Engineer: The target is a DUF1854 domain-containing protein from a Gammaproteobacteria bacterium, with this sequence: MTAANEDEANPAALAANAEPSSLHVFRAPPWQTRLTVDGVVSFLVARPVRAAPLTDPDRYISFLDARNEEICMVNDLAELDDESREVVEADLAAHYLTATILSIDSARNEFGTSYWDVQTDRGSRDFVVQNAAENARWLGPNRLLLLDVDGNRFEVPAIDRLDKRSIGLLRRVL

The starting design is a 64-residue minibinder: SLNGPVTPAQKEIFQLQKDFRLKQKGLDPDMSDKDFVKYIIKYMKENQPEFTEKDELMYKRFVQ

Where does it sit?

Analyst: Its first helix lies along the target's Trp138, with Ile159, Asp160 and Arg171 toward one end and Ala133, Ala136 and Leu174 toward the other. The binder's second and third helices and the loop between them cover the target's Leu139, Gly140 and Pro141. Every residue we mention numbered above 100 is the target's, and the rest are the binder's. All the complexes are computer models, and the binding outcomes are predicted from them, not measured.

Engineer: Each round is compared with the incumbent, the best design so far. What happens with Ile13 to Asn, in the binder's first helix?

Analyst: It ranks far lower, and the starting design stays. Ile13 rests against the target's Ile159 and Asp160, whereas with Asn the binder has no reliable placement. A polar amide is probably a poor substitute for hydrocarbon beside Ile159, and Asn is also less suited to a helix.

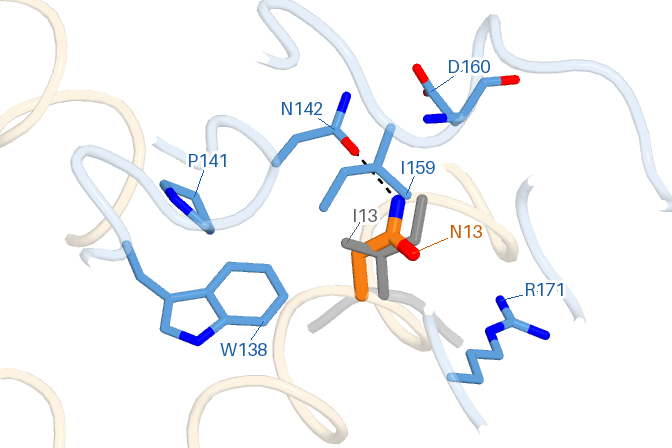
Ile13 to Asn near the target's Trp138, Ile159 and Asp160, with the old side chain gray, the new one orange and target residues blue. Dashes in these pictures mark polar contacts in a single prediction; the description keeps to bonds found in a majority of the models.

Engineer: And Gln10 to Glu, a turn earlier in that helix?

Analyst: Predicted affinity falls, so the substitution is dropped. Gln10 hydrogen-bonds to the target's Asp160. Glu still touches that residue, but loses the bond and puts one negative charge beside another. Repulsion is the likely cost, though contacts also shift around the binder's loop and third helix.

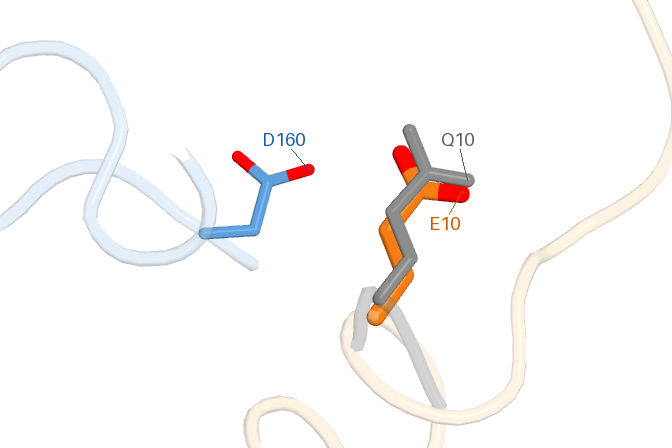
Gln10 to Glu beside the target's Asp160.

Engineer: What about Leu16 to Trp, also in the first helix?

Analyst: It ranks about level, and Leu stays. Leu16 lies against the target's Trp138 and Arg171, and the larger ring keeps those contacts while reaching Leu170 and Leu174. There seems to be room for a bigger hydrophobic group, but no reward for it.

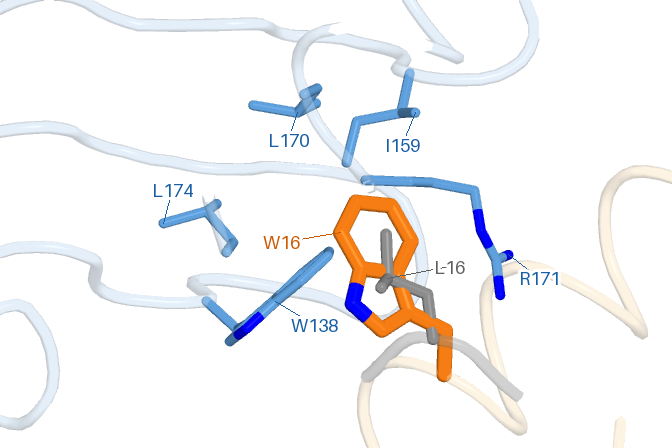
Leu16 to Trp among the target's Trp138, Leu170, Arg171 and Leu174.

Engineer: How does Ile13 to Val fare?

Analyst: Predicted affinity rises sharply, and this becomes the incumbent. Val touches the same Ile159 and Asp160 with one carbon fewer. Nearby, the binder's Ala9 now meets Asp160 and its Glu12 meets Ile167. Farther off, Glu50 leaves Leu139 and trades a salt bridge with Arg153 for one with Arg143, while Gln17 loses its hydrogen bond to the Gly140 backbone. A smaller side chain may let the helix settle more snugly, provided it stays nonpolar, as Asn does not.

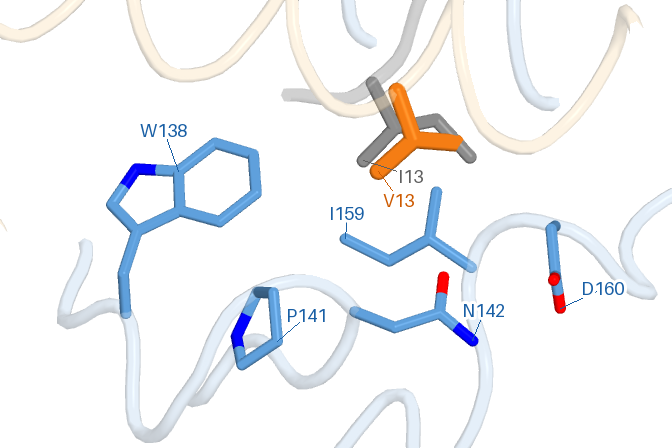
Ile13 to Val, with the target's Trp138, Ile159 and Asp160.

Engineer: With Val13 carried forward, what does Leu16 to Gln do?

Analyst: That ranks much lower and is discarded. In the incumbent, Leu16 nestles among the target's Trp138, Leu170 and Arg171. With Gln, the model cannot settle on a binding arrangement. Since Trp is tolerated here, this patch appears to care more about hydrophobic character than exact size.

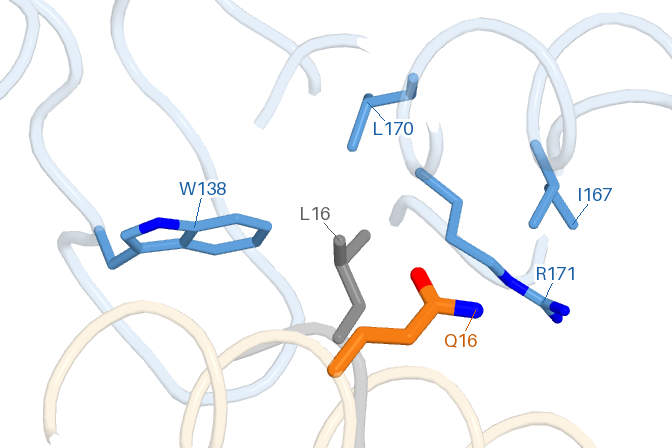
Leu16 to Gln near the target's Trp138, Leu170 and Arg171.

Engineer: And its neighbor, Gln17 to Tyr?

Analyst: Predicted affinity falls steeply, so Gln stays. Gln17 lies against the target's Trp138, and the Tyr variant yields no trustworthy complex. An aromatic partner for Trp sounds attractive, but a broad, rigid ring may not fit where the helix passes the target.

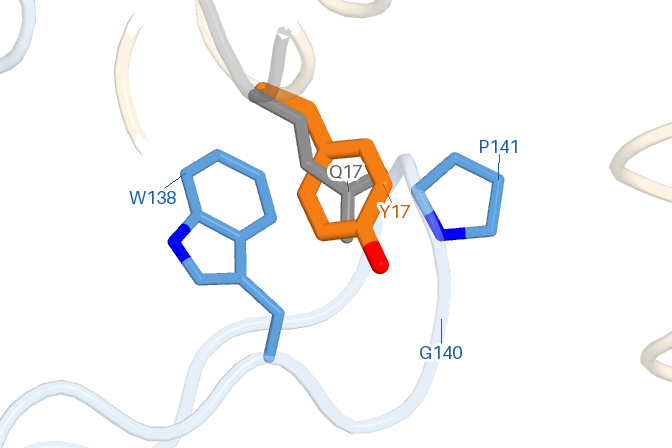
Gln17 to Tyr beside the target's Trp138, Gly140 and Pro141.

Engineer: What comes of Gln10 to His?

Analyst: The design ranks far below the incumbent, which stands. Gln10 at this stage touches the target's Asp160 without the earlier hydrogen bond, and with His the binder's position becomes uncertain. His can donate a hydrogen bond, but its ring is shorter and stiffer than Gln. Together with the Glu result, that suggests both shape and charge matter here.

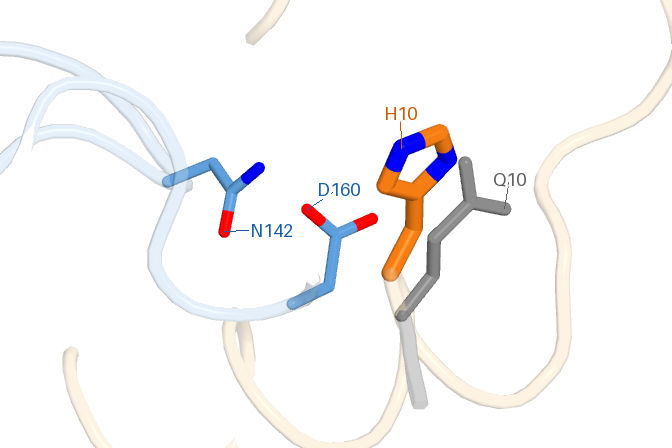
Gln10 to His near the target's Asn142 and Asp160.

Engineer: How about Gln17 to Arg?

Analyst: It ranks far lower and is not kept. In place of Gln resting on the target's Trp138, there is no dependable docking to inspect. Arg and Tyr differ in chemistry but are both larger than Gln, so limited space is a plausible shared explanation.

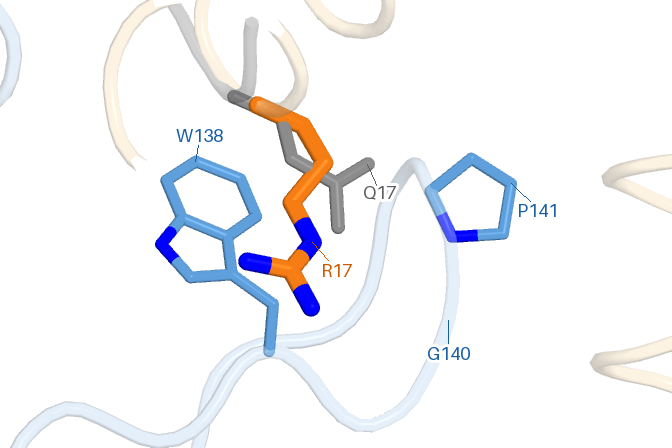
Gln17 to Arg alongside the target's Trp138, Gly140 and Pro141.

Engineer: What happens with Gln48 to Glu, in the loop after the binder's second helix?

Analyst: Predicted affinity rises, and Glu48 joins Val13 in the incumbent. Gln48 touches the target's Leu139, while Glu turns to Arg137, lying against it and forming a salt bridge. The side chains are nearly the same shape, so the new charge pairing probably explains the gain. The same substitution at position 10 faces an acid, whereas here it finds a base.

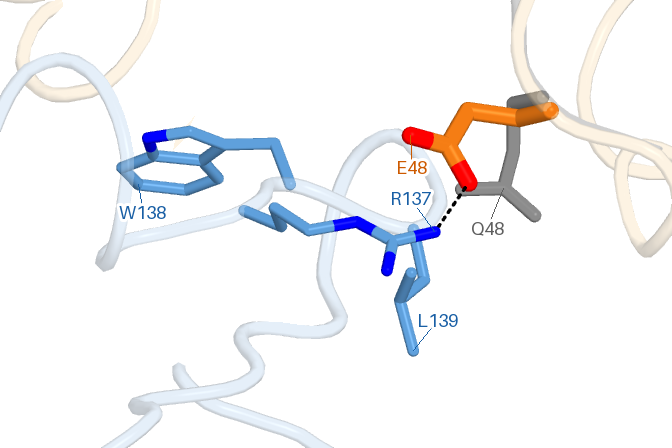
Gln48 to Glu by the target's Arg137, Trp138 and Leu139.

Engineer: This round combines Glu12 to Ala, Glu48 to Asn and, in the third helix, Met58 to Gly. How does it rank?

Analyst: Much lower, and none is carried forward. Glu12 lies against the target's Ile167 and forms a salt bridge with Arg171, which Ala only grazes. Asn48 exchanges the Arg137 salt bridge for a hydrogen bond to the Leu139 backbone. Gly58 gives up most of Met's contact with Pro141 and may loosen its helix. The binder's Glu50 also loses Arg143. Weaker charge pairing and packing could both contribute, but no single substitution can be blamed.

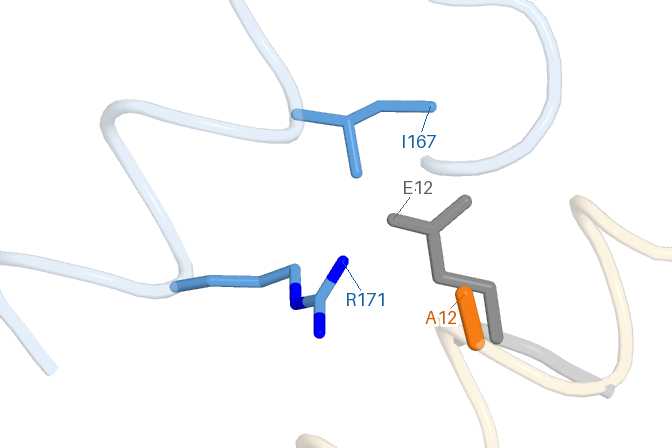
Glu12 to Ala near the target's Ile167 and Arg171.

Engineer: And Phe20 to Trp, in the first helix?

Analyst: Predicted affinity holds about steady, so Phe remains. Phe20 covers the target's Ala132, Ala136, Trp138 and Leu174, and Trp keeps all but Ala132. Meanwhile the binder's Val13 gains contact with Trp138 and its Arg21 loses it. Either aromatic ring seems to suit this nonpolar surface.

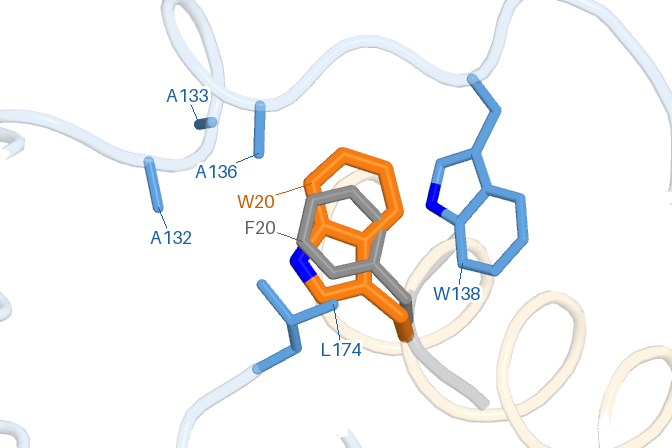
Phe20 to Trp among the target's Ala132, Ala136, Trp138 and Leu174.

Engineer: What about Met44 to Gln, in the second helix?

Analyst: The ranking is essentially unchanged, and the incumbent keeps Met. Its contact with the target's Leu139 gives way to a hydrogen bond from Gln to the Trp138 backbone. The two interactions may be of similar worth, or this position may contribute little.

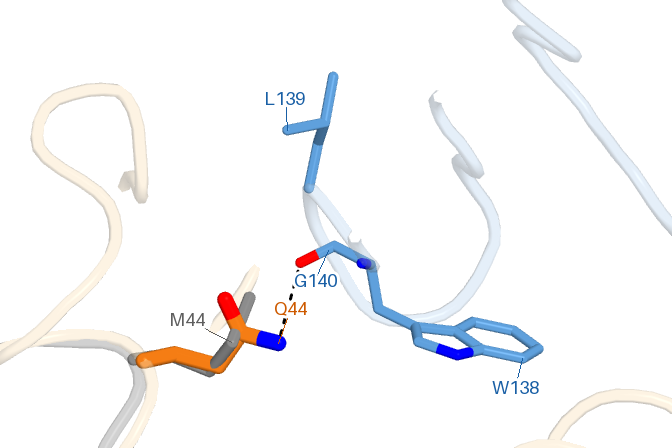
Met44 to Gln next to the target's Trp138, Leu139 and Gly140.

Engineer: How do Gln10 to Lys, Arg21 to Ile and Glu48 to Asp do together?

Analyst: Predicted affinity falls a long way, and all are dropped. The original residues meet the target's Asp160, Trp138 and Arg137 respectively, but the variant has no credible bound position. Lys might be expected to pair with Asp160, and Asp keeps Glu's charge with a shorter reach. Sensible charges evidently aren't enough for this combination, though the cause can't be separated out.

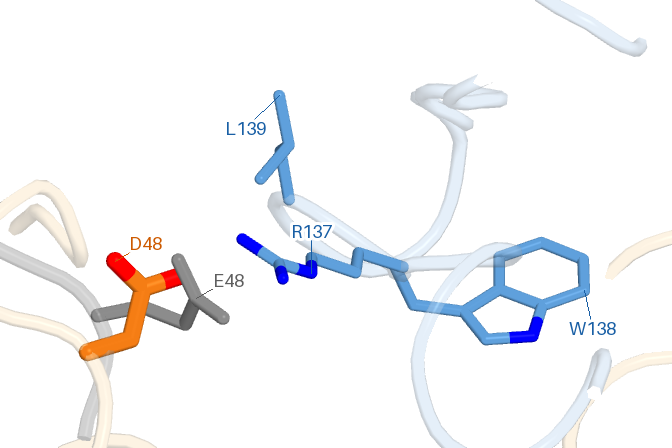
Glu48 to Asp near the target's Arg137, Trp138 and Leu139.

Engineer: And Glu12 to Lys, Leu16 to Glu and Phe20 to Met, all along the first helix?

Analyst: That design ranks far lower, leaving the incumbent in place. The binder docks differently. Lys12 has no lasting contact, where Glu paired with the target's Arg171. Glu16 hydrogen-bonds to Gln130 and Met20 touches Phe111, both away from their old places beside Trp138. Reversing a charge and putting an acid on a hydrophobic patch plausibly spoil the original fit, but the individual effects are unknown.

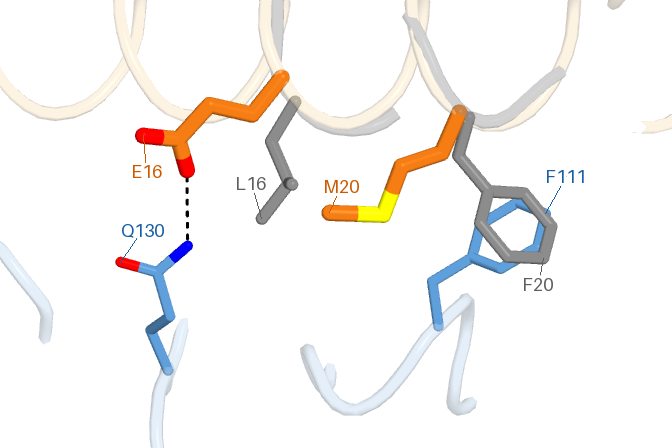
Phe20 to Met and Leu16 to Glu with the target's Phe111 and Gln130, the old binder overlaid on the new pose.

Engineer: What does Phe20 to Arg do by itself?

Analyst: Predicted affinity falls heavily, and Phe is retained. Arg hydrogen-bonds to the backbone of the target's Arg171 and Leu174 and still touches Leu174, but abandons Ala132, Ala136 and Trp138. The binder's Glu12, Leu16 and Arg21 lose contacts too, while its loop gains some. Given that Trp is tolerated, the likely problem is losing a ring over the nonpolar patch, which the new bonds don't make up for.

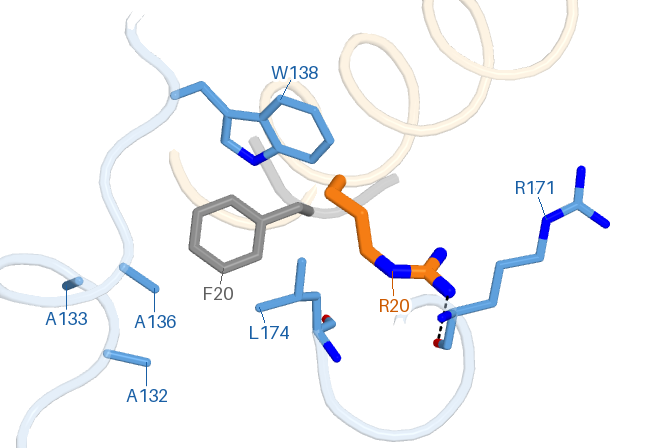
Phe20 to Arg with the target's Ala136, Trp138, Arg171 and Leu174.

Engineer: What about Arg21 to Tyr and Lys23 to Arg in the first helix, with Met58 to Tyr in the third?

Analyst: This ranks higher and becomes the incumbent. Tyr21 keeps Arg's contact with the target's Trp138, and Tyr58 keeps Met's with Pro141. Lys23 has no persistent partner, whereas Arg23 hydrogen-bonds to the Leu174 backbone. The binder's Met44 also shifts from Leu139 to Trp138, and Gln24 loses its hydrogen bond to the Ala133 backbone. Aromatic rings often sit well against Trp and Pro, and the new bond may help, but the credit belongs to the group.

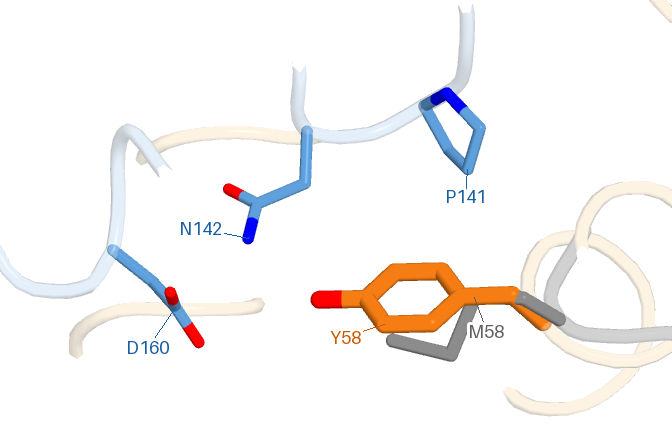
Met58 to Tyr near the target's Pro141, Asn142 and Asp160.

Engineer: Which design is best overall?

Analyst: The one from that round, carrying Val13, Tyr21, Arg23, Glu48 and Tyr58. It ranks far above the start, with a confidently modeled interface, and its sequence is: SLNGPVTPAQKEVFQLQKDFYLRQKGLDPDMSDKDFVKYIIKYMKENEPEFTEKDELYYKRFVQ

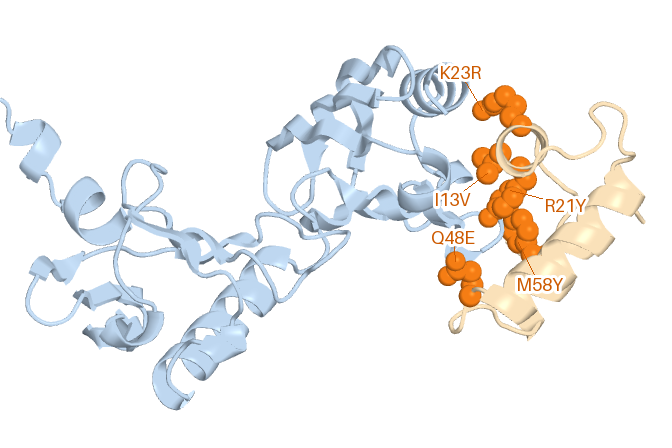
The final complex, with the target pale blue, the binder pale orange and side chains that differ from the start as orange spheres.

Engineer: So what does this target want from a binder?

Analyst: The predictions favor a nonpolar face on the first helix: a compact Val13 against the target's Ile159, and a hydrophobic residue at 16 and an aromatic at 20 around Trp138. Enlarging those last two to Trp gains nothing. They also favor Gln at 10 beside Asp160, and at 17 beside Trp138.

Around that core, the best design pairs binder acids with target arginines: Glu48 with Arg137, Glu12 with Arg171 and Glu50 with Arg143. Only Glu48 is supported by a single substitution. Tyr21, Arg23 and Tyr58 are favored as a set, and position 44 accepts either Met or Gln. The models argue against Asn at 13, Gln at 16, Arg at 20, bulkier side chains at 17, and an acid or His at 10.